# Antibody mutants against an archaeal HicB antitoxin

The target is an archaeal type II toxin-antitoxin system HicB family antitoxin.

Target sequence (residues unprefixed below): MVRCIYAYTVEKLYDNYIVYFPDVNGCEAIIPSKFDILGVASTILGDHLSYLLKSNTQIPNPKYKPRPKTLDNIVDITFD

Starting Fv (heavy chain H:, light chain L:, each numbered sequentially): VH: QVQLQQSGAELAKPGASVNLSCKASGYNFFTYMIHWVKQRPGQGLEWIGYILPIFGETSYNQQFKDKATLTADKSSSTAYMQLSRLTYEDSSVYYCARTRIVREDRSAVIDVWGTGTTVTVSS VL: DVLMTQIPLSLPVSLGDQASISCRSSQNLLDSNGDDEVEWYLQKPGQSPKLLIYKSSKRASGVPDRFSGSGSGTDFTLKISRVEAEDLGVYYCFQGLHLPYTFGSGTKLEIK

All structures and binding changes here were computed, not observed.

## Mutant 1

The mutations were H:Met33His, H:Phe55Leu and L:Asn33Tyr. The methionine had rested on Ile30, the phenylalanine had covered Pro32, Phe35 and Val40, and the asparagine had grazed Glu11. Predicted affinity fell relative to the starting design. No reliable pose emerged, so contacts could not explain the decline.

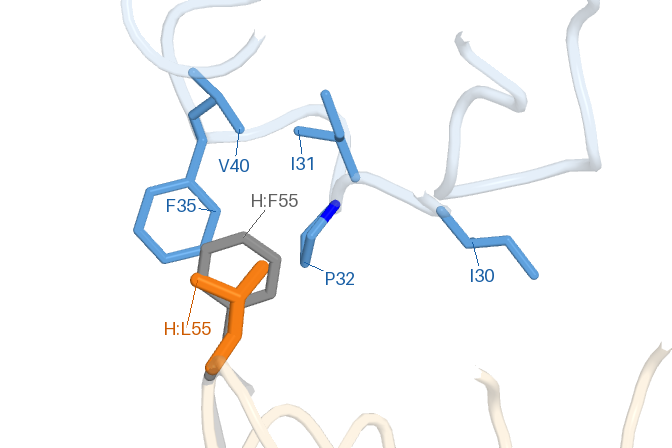
H:Phe55Leu overlaid on the earlier pose near Pro32, Phe35 and Val40, with the old side chain gray, the new one orange and target residues blue. In every panel, a dashed line is a polar contact in that particular model; the text follows the consensus of the predictions, so the two can differ.

## Mutant 2

This mutant combined H:Tyr32Phe, H:Met33Leu and H:Ile101Leu. The tyrosine had hydrogen-bonded to Glu28, the methionine had touched Ile30, and the isoleucine had lain across Ile18, Glu28, Ala29 and Ile30. The predicted effect was strongly negative. The pose was uncertain, but losing the hydroxyl and reshaping the hydrophobic side chains may have spoiled the fit against these strands.

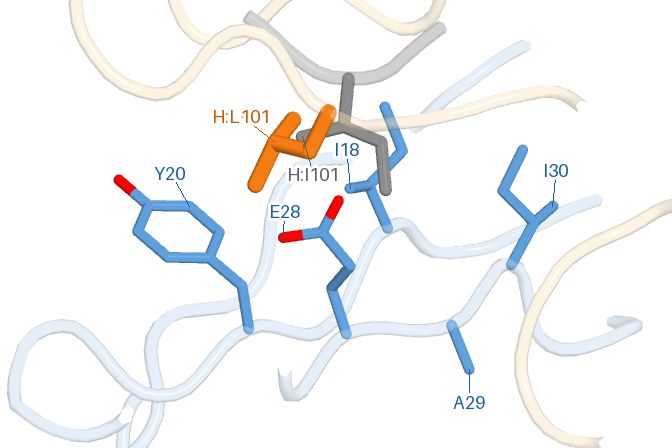
H:Ile101Leu beside Ile18, Glu28, Ala29 and Ile30.

## Mutant 3

H:Thr99Leu and H:Ser107Thr changed CDR-H3 residues that had touched Ile30 and brushed Ile18, respectively. The mutant ranked level with the running best and was not kept. The leucine still met Ile30, and the threonine skimmed Leu13 and Ile18. H:Asn28 gained contacts with Asp47, His48 and Tyr51, perhaps offset by those lost at H:Thr31 and H:Leu52.

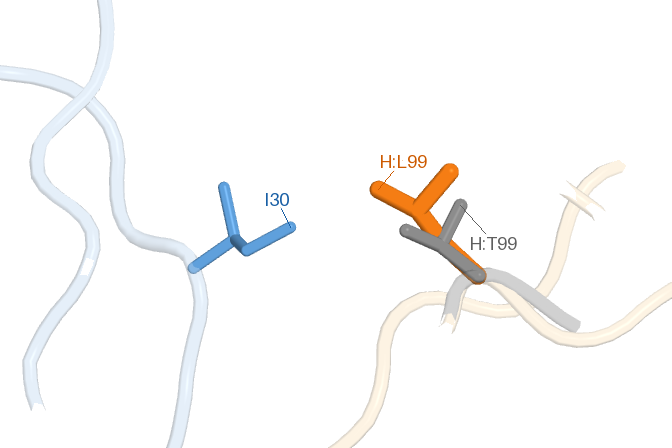
H:Thr99Leu beside Ile30.

## Mutant 4

H:Tyr50Asn, H:Arg106Gly and L:Tyr101Phe came together. The heavy-chain tyrosine had hydrogen-bonded to Asn16, the arginine had formed a salt bridge with Glu11, and the light-chain tyrosine had lacked a consistent partner. The mutant was expected to be a much weaker binder. Its placement was unresolved, though glycine cannot form that salt bridge and may have loosened CDR-H3.

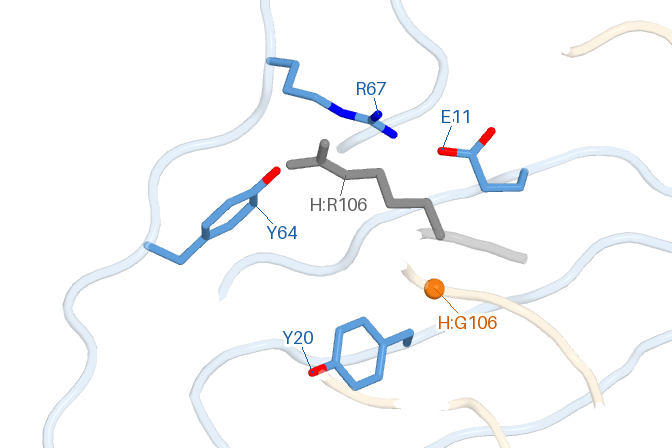
H:Arg106Gly near Glu11, Tyr20 and Arg67.

## Mutant 5

H:Tyr50Arg, H:Arg106Lys and H:Ala108Leu altered residues that had contacted Asn16, Glu11 and Ile18, respectively. Predicted affinity held steady, and the starting design stayed. H:Arg50 found no lasting partner, the lysine preserved the salt bridge, and the leucine reached Leu13, Ile18 and Ile30. That extra packing may have balanced the lost Asn16 bond and H:Arg103's lost bonds to the target backbone.

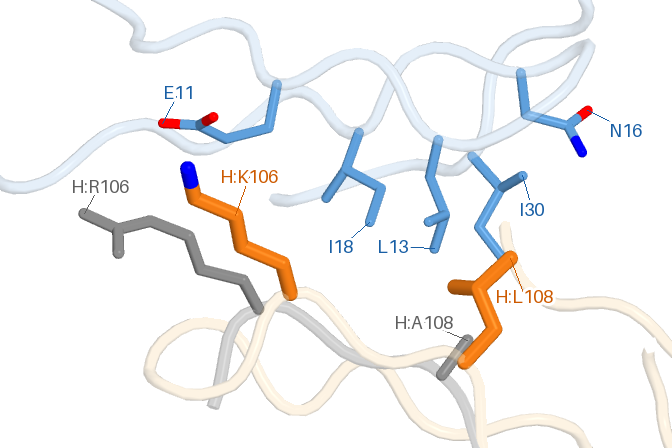
H:Arg106Lys and H:Ala108Leu among Glu11, Leu13, Ile18 and Ile30.

## Mutant 6

H:Ile101Arg and H:Arg103Asn both lay in CDR-H3. The isoleucine had spanned Ile18 and Glu28 through Ile30. The arginine had paired with Glu28, leaned on Tyr20 and hydrogen-bonded to the backbone of Phe21, Val24 and Cys27. The mutant was inferior by the score and had no dependable pose. Plausibly, a charge suited the hydrophobic patch poorly, or the short, neutral asparagine could not replace arginine's network.

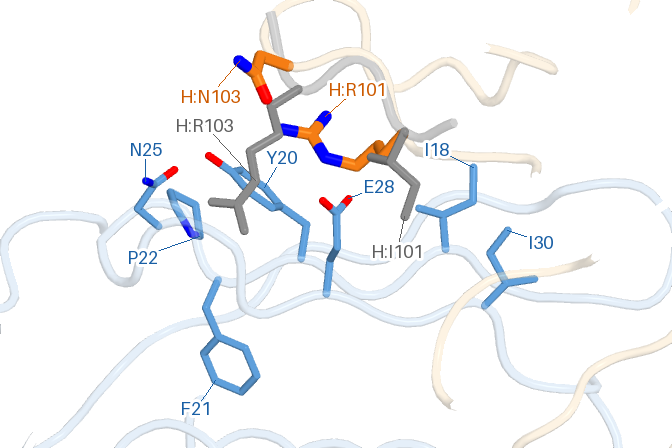
H:Ile101Arg and H:Arg103Asn near Ile18, Tyr20, Glu28 and Ile30.

## Mutant 7

In CDR-H2, H:Tyr50Pro replaced the partner of Asn16, and H:Leu52Ser replaced a side chain lying against Ile30 and Pro32. Predicted affinity fell sharply, and the binding geometry was unclear. Since arginine had been tolerated at H:50, strain from proline or the loss of leucine's bulk seemed likelier than the missing hydrogen bond alone.

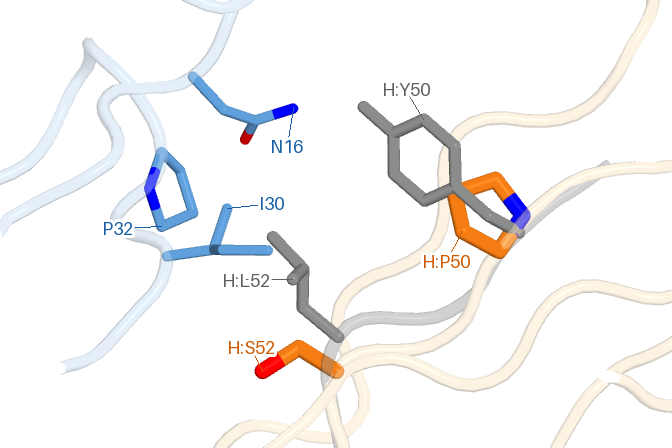
H:Tyr50Pro and H:Leu52Ser overlaid on the earlier pose near Asn16, Ile30 and Pro32.

## Mutant 8

The mutations were H:Phe55Leu, H:Glu57Asp and H:Arg106Asn. The phenylalanine and glutamate had both touched Pro32 and Phe35, with the glutamate also bridging to Lys34. The arginine had paired with Glu11 near the like-charged Arg67. The predicted effect was neutral, leaving the running best unchanged. Both CDR-H2 replacements withdrew from Pro32, but aspartate kept the Lys34 bridge. Asparagine still touched Glu11, perhaps giving up attraction and repulsion in similar measure.

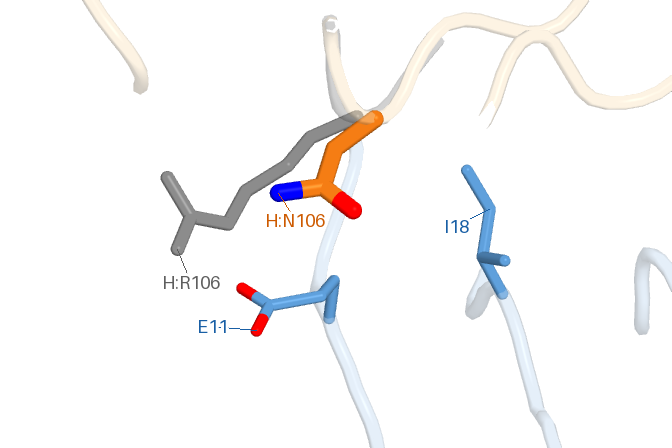
H:Arg106Asn beside Glu11 and Ile18.

## Mutant 9

H:Phe55Leu and H:Glu57Asp were tried alone, again replacing the residues facing Pro32, Lys34, Phe35 and Val40. This mutant also ranked level with the start and was set aside. Leucine held Phe35 and Val40, while aspartate held Lys34 and Phe35. Comparison with mutant 8 suggested that the H:Arg106 salt bridge added little in this background.

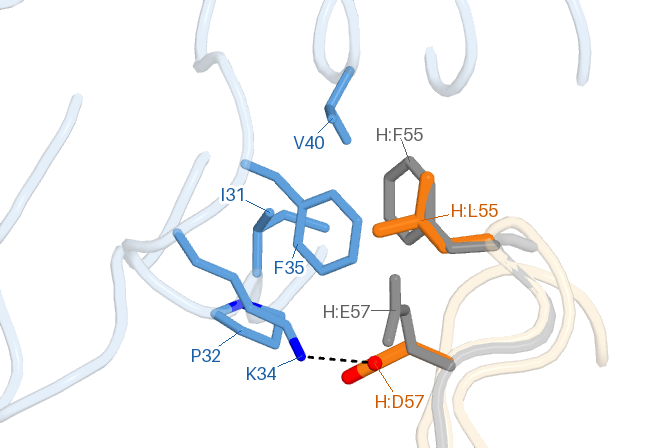
H:Phe55Leu and H:Glu57Asp near Pro32, Lys34, Phe35 and Val40.

## Mutant 10

This mutant combined H:Thr31Ile, H:Phe55Leu and H:Thr58Lys. H:Thr31 had touched Ala29, H:Phe55 had covered Pro32, Phe35 and Val40, and H:Thr58 had made no regular contact. Predicted affinity rose greatly, and this became the running best.

H:Ile31 nestled against Cys27 and the helix residues Ile44, Asp47 and His48, while H:Asn28 engaged Asp47, His48 and Tyr51. The leucine kept Phe35 and Val40, and the lysine stayed free. Similar H:Asn28 contacts and H:Phe55Leu had appeared earlier without a gain, so the isoleucine's larger nonpolar surface was the likeliest cause, although it was not isolated.

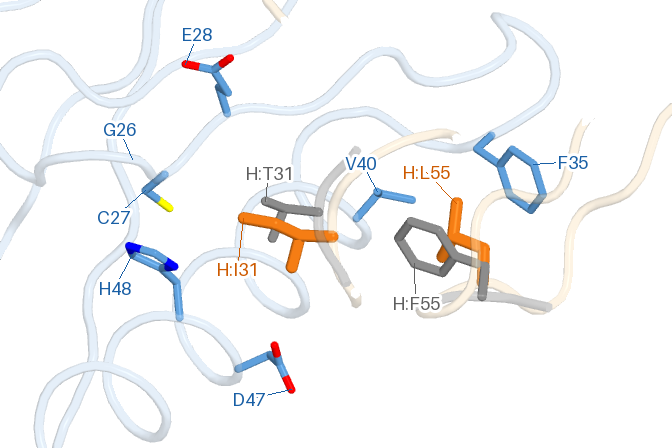
H:Thr31Ile and H:Phe55Leu near Cys27, Phe35, Val40, Asp47 and His48.

## Mutant 11

H:Ile31Val shortened the side chain between Cys27 and the helix, and H:Arg100Asn replaced one that had only brushed Glu28. The mutant ranked far below the running best. With no trustworthy pose, the cause stayed open: valine may have underfilled the site, or the arginine may have supported CDR-H3.

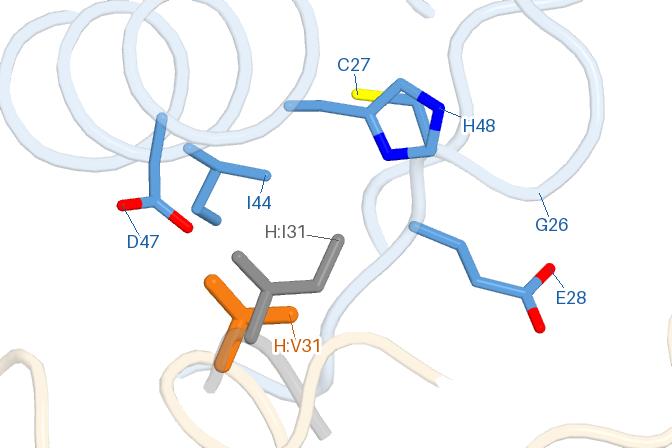
H:Ile31Val near Cys27, Ile44, Asp47 and His48.

## Mutant 12

H:Ile101Tyr and H:Ser107Phe introduced rings into CDR-H3. The isoleucine had touched Ile18 and Glu28 through Ile30, and the serine had grazed Ile18. Predicted affinity was essentially unchanged, so neither was kept. Tyrosine retained a backbone hydrogen bond to Glu28 and exchanged Ala29 and Ile30 for Tyr20, apparently a fair trade. Phenylalanine found no stable contact, and H:Arg103 lost its bonds to Phe21, Val24 and Cys27.

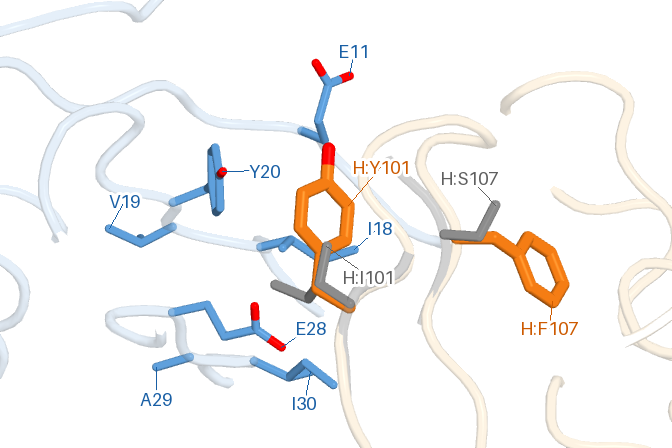
H:Ile101Tyr and H:Ser107Phe near Ile18, Tyr20, Glu28 and Ile30.

## Mutant 13

H:Tyr27Phe and H:Phe30Ser changed CDR-H1 residues that had lightly touched Tyr51 and Asp47, respectively. The predicted effect was positive, and the mutant became the running best. Both contacts stayed faint, and H:Lys74 lost a salt bridge with Asp47, so contacts did not explain the gain. A small polar residue may sit more comfortably beside Asp47.

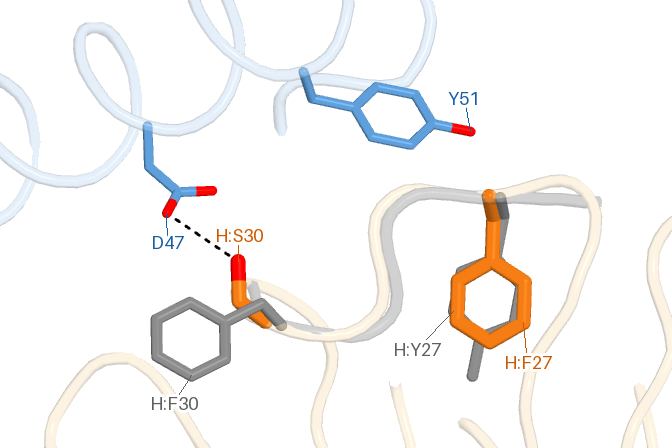
H:Tyr27Phe and H:Phe30Ser beside Tyr51 and Asp47.

## Mutant 14

H:Phe27Tyr restored the original residue at a marginal contact with Tyr51. H:Glu57Tyr replaced the acid that had paired with Lys34 and touched Pro32 and Phe35. The mutant was comparable by the score and was not adopted. H:Tyr27 made a backbone hydrogen bond to Tyr51. H:Tyr57 lay against Pro32, Lys34 and Phe35, its ring seemingly compensating for the salt bridge.

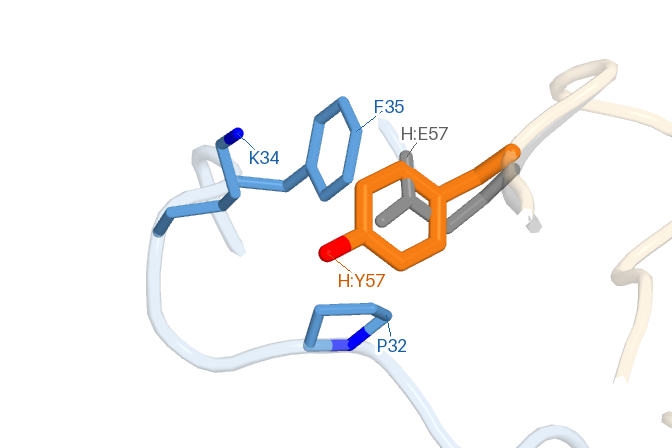
H:Glu57Tyr beside Pro32, Lys34 and Phe35.

## Mutant 15

The mutations were H:Met33His, H:Arg106His and H:Ser107Thr. The methionine had touched Ile30, and the serine had skimmed Ile18. The arginine had by now added hydrogen bonds with Thr9 and Tyr20 to its Glu11 salt bridge. The mutant was expected to be a weaker binder. H:His33 still met Ile30, but H:His106 merely touched Glu11, H:Tyr32 lost its Glu28 bond, and H:Ile31 left Cys27 and Asp47. Either histidine could have been responsible.

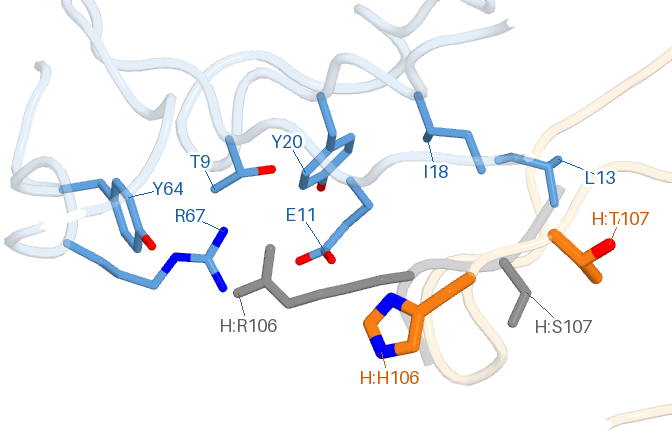
H:Arg106His and H:Ser107Thr near Thr9, Glu11, Ile18 and Tyr20.

## Mutant 16

H:Met33His and L:Asn33Tyr replaced residues that had touched Ile30 and hydrogen-bonded to Glu11, respectively. The mutant ranked lower than the running best. The tyrosine kept the Glu11 bond and added Lys12, and the histidine stayed on Ile30, but H:Ile31, H:Ile101 and H:Arg103 shed contacts. Every mutant that replaced H:Met33 had declined, suggesting that its flexible, nonpolar chain mattered, although it was never changed alone.

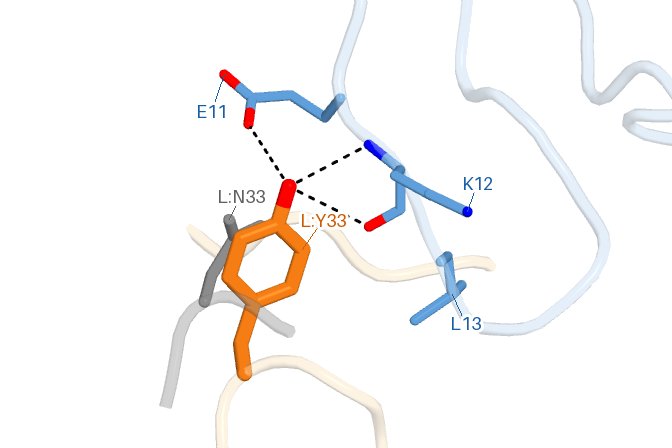
L:Asn33Tyr beside Glu11, Lys12 and Leu13.

## The best design

Mutant 13 was best overall, carrying H:Tyr27Phe, H:Phe30Ser, H:Thr31Ile, H:Phe55Leu and H:Thr58Lys. It ranked far above the start and had a confidently modelled interface.

Final sequence: VH: QVQLQQSGAELAKPGASVNLSCKASGFNFSIYMIHWVKQRPGQGLEWIGYILPILGEKSYNQQFKDKATLTADKSSSTAYMQLSRLTYEDSSVYYCARTRIVREDRSAVIDVWGTGTTVTVSS VL: DVLMTQIPLSLPVSLGDQASISCRSSQNLLDSNGDDEVEWYLQKPGQSPKLLIYKSSKRASGVPDRFSGSGSGTDFTLKISRVEAEDLGVYYCFQGLHLPYTFGSGTKLEIK

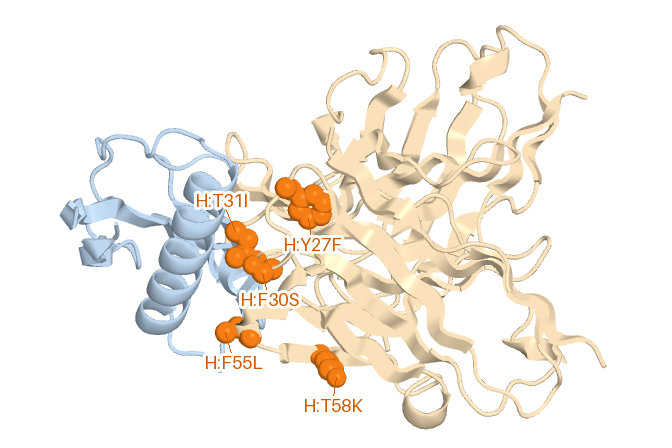
The final complex, with the target pale blue, the binder pale orange and side chains differing from the start as orange spheres.

## What this target wants

The predictions favored hydrophobic packing across the strands and helix: isoleucine at H:31 between Cys27 and Ile44, methionine at H:33 on Ile30, isoleucine or tyrosine at H:101 on Ile18, and leucine or phenylalanine at H:55 on Phe35 and Val40.

Around these, they favored polar partners: H:Asn28 for Asp47 and His48, H:Tyr32 and H:Arg103 for Glu28, and H:Arg106 for Glu11, though lysine and asparagine were tolerated there early on. H:57 accepted an acid or tyrosine beside Lys34, and the best design had a small polar residue at H:30. The light chain added contacts along Glu11 to Asn16.

The predictions argued against replacing H:Met33, shortening H:Ile31 or H:Arg103, putting leucine or arginine at H:101, and introducing proline at H:50 or glycine at H:106. Each warning rested on combined mutations, so individual blame remained uncertain.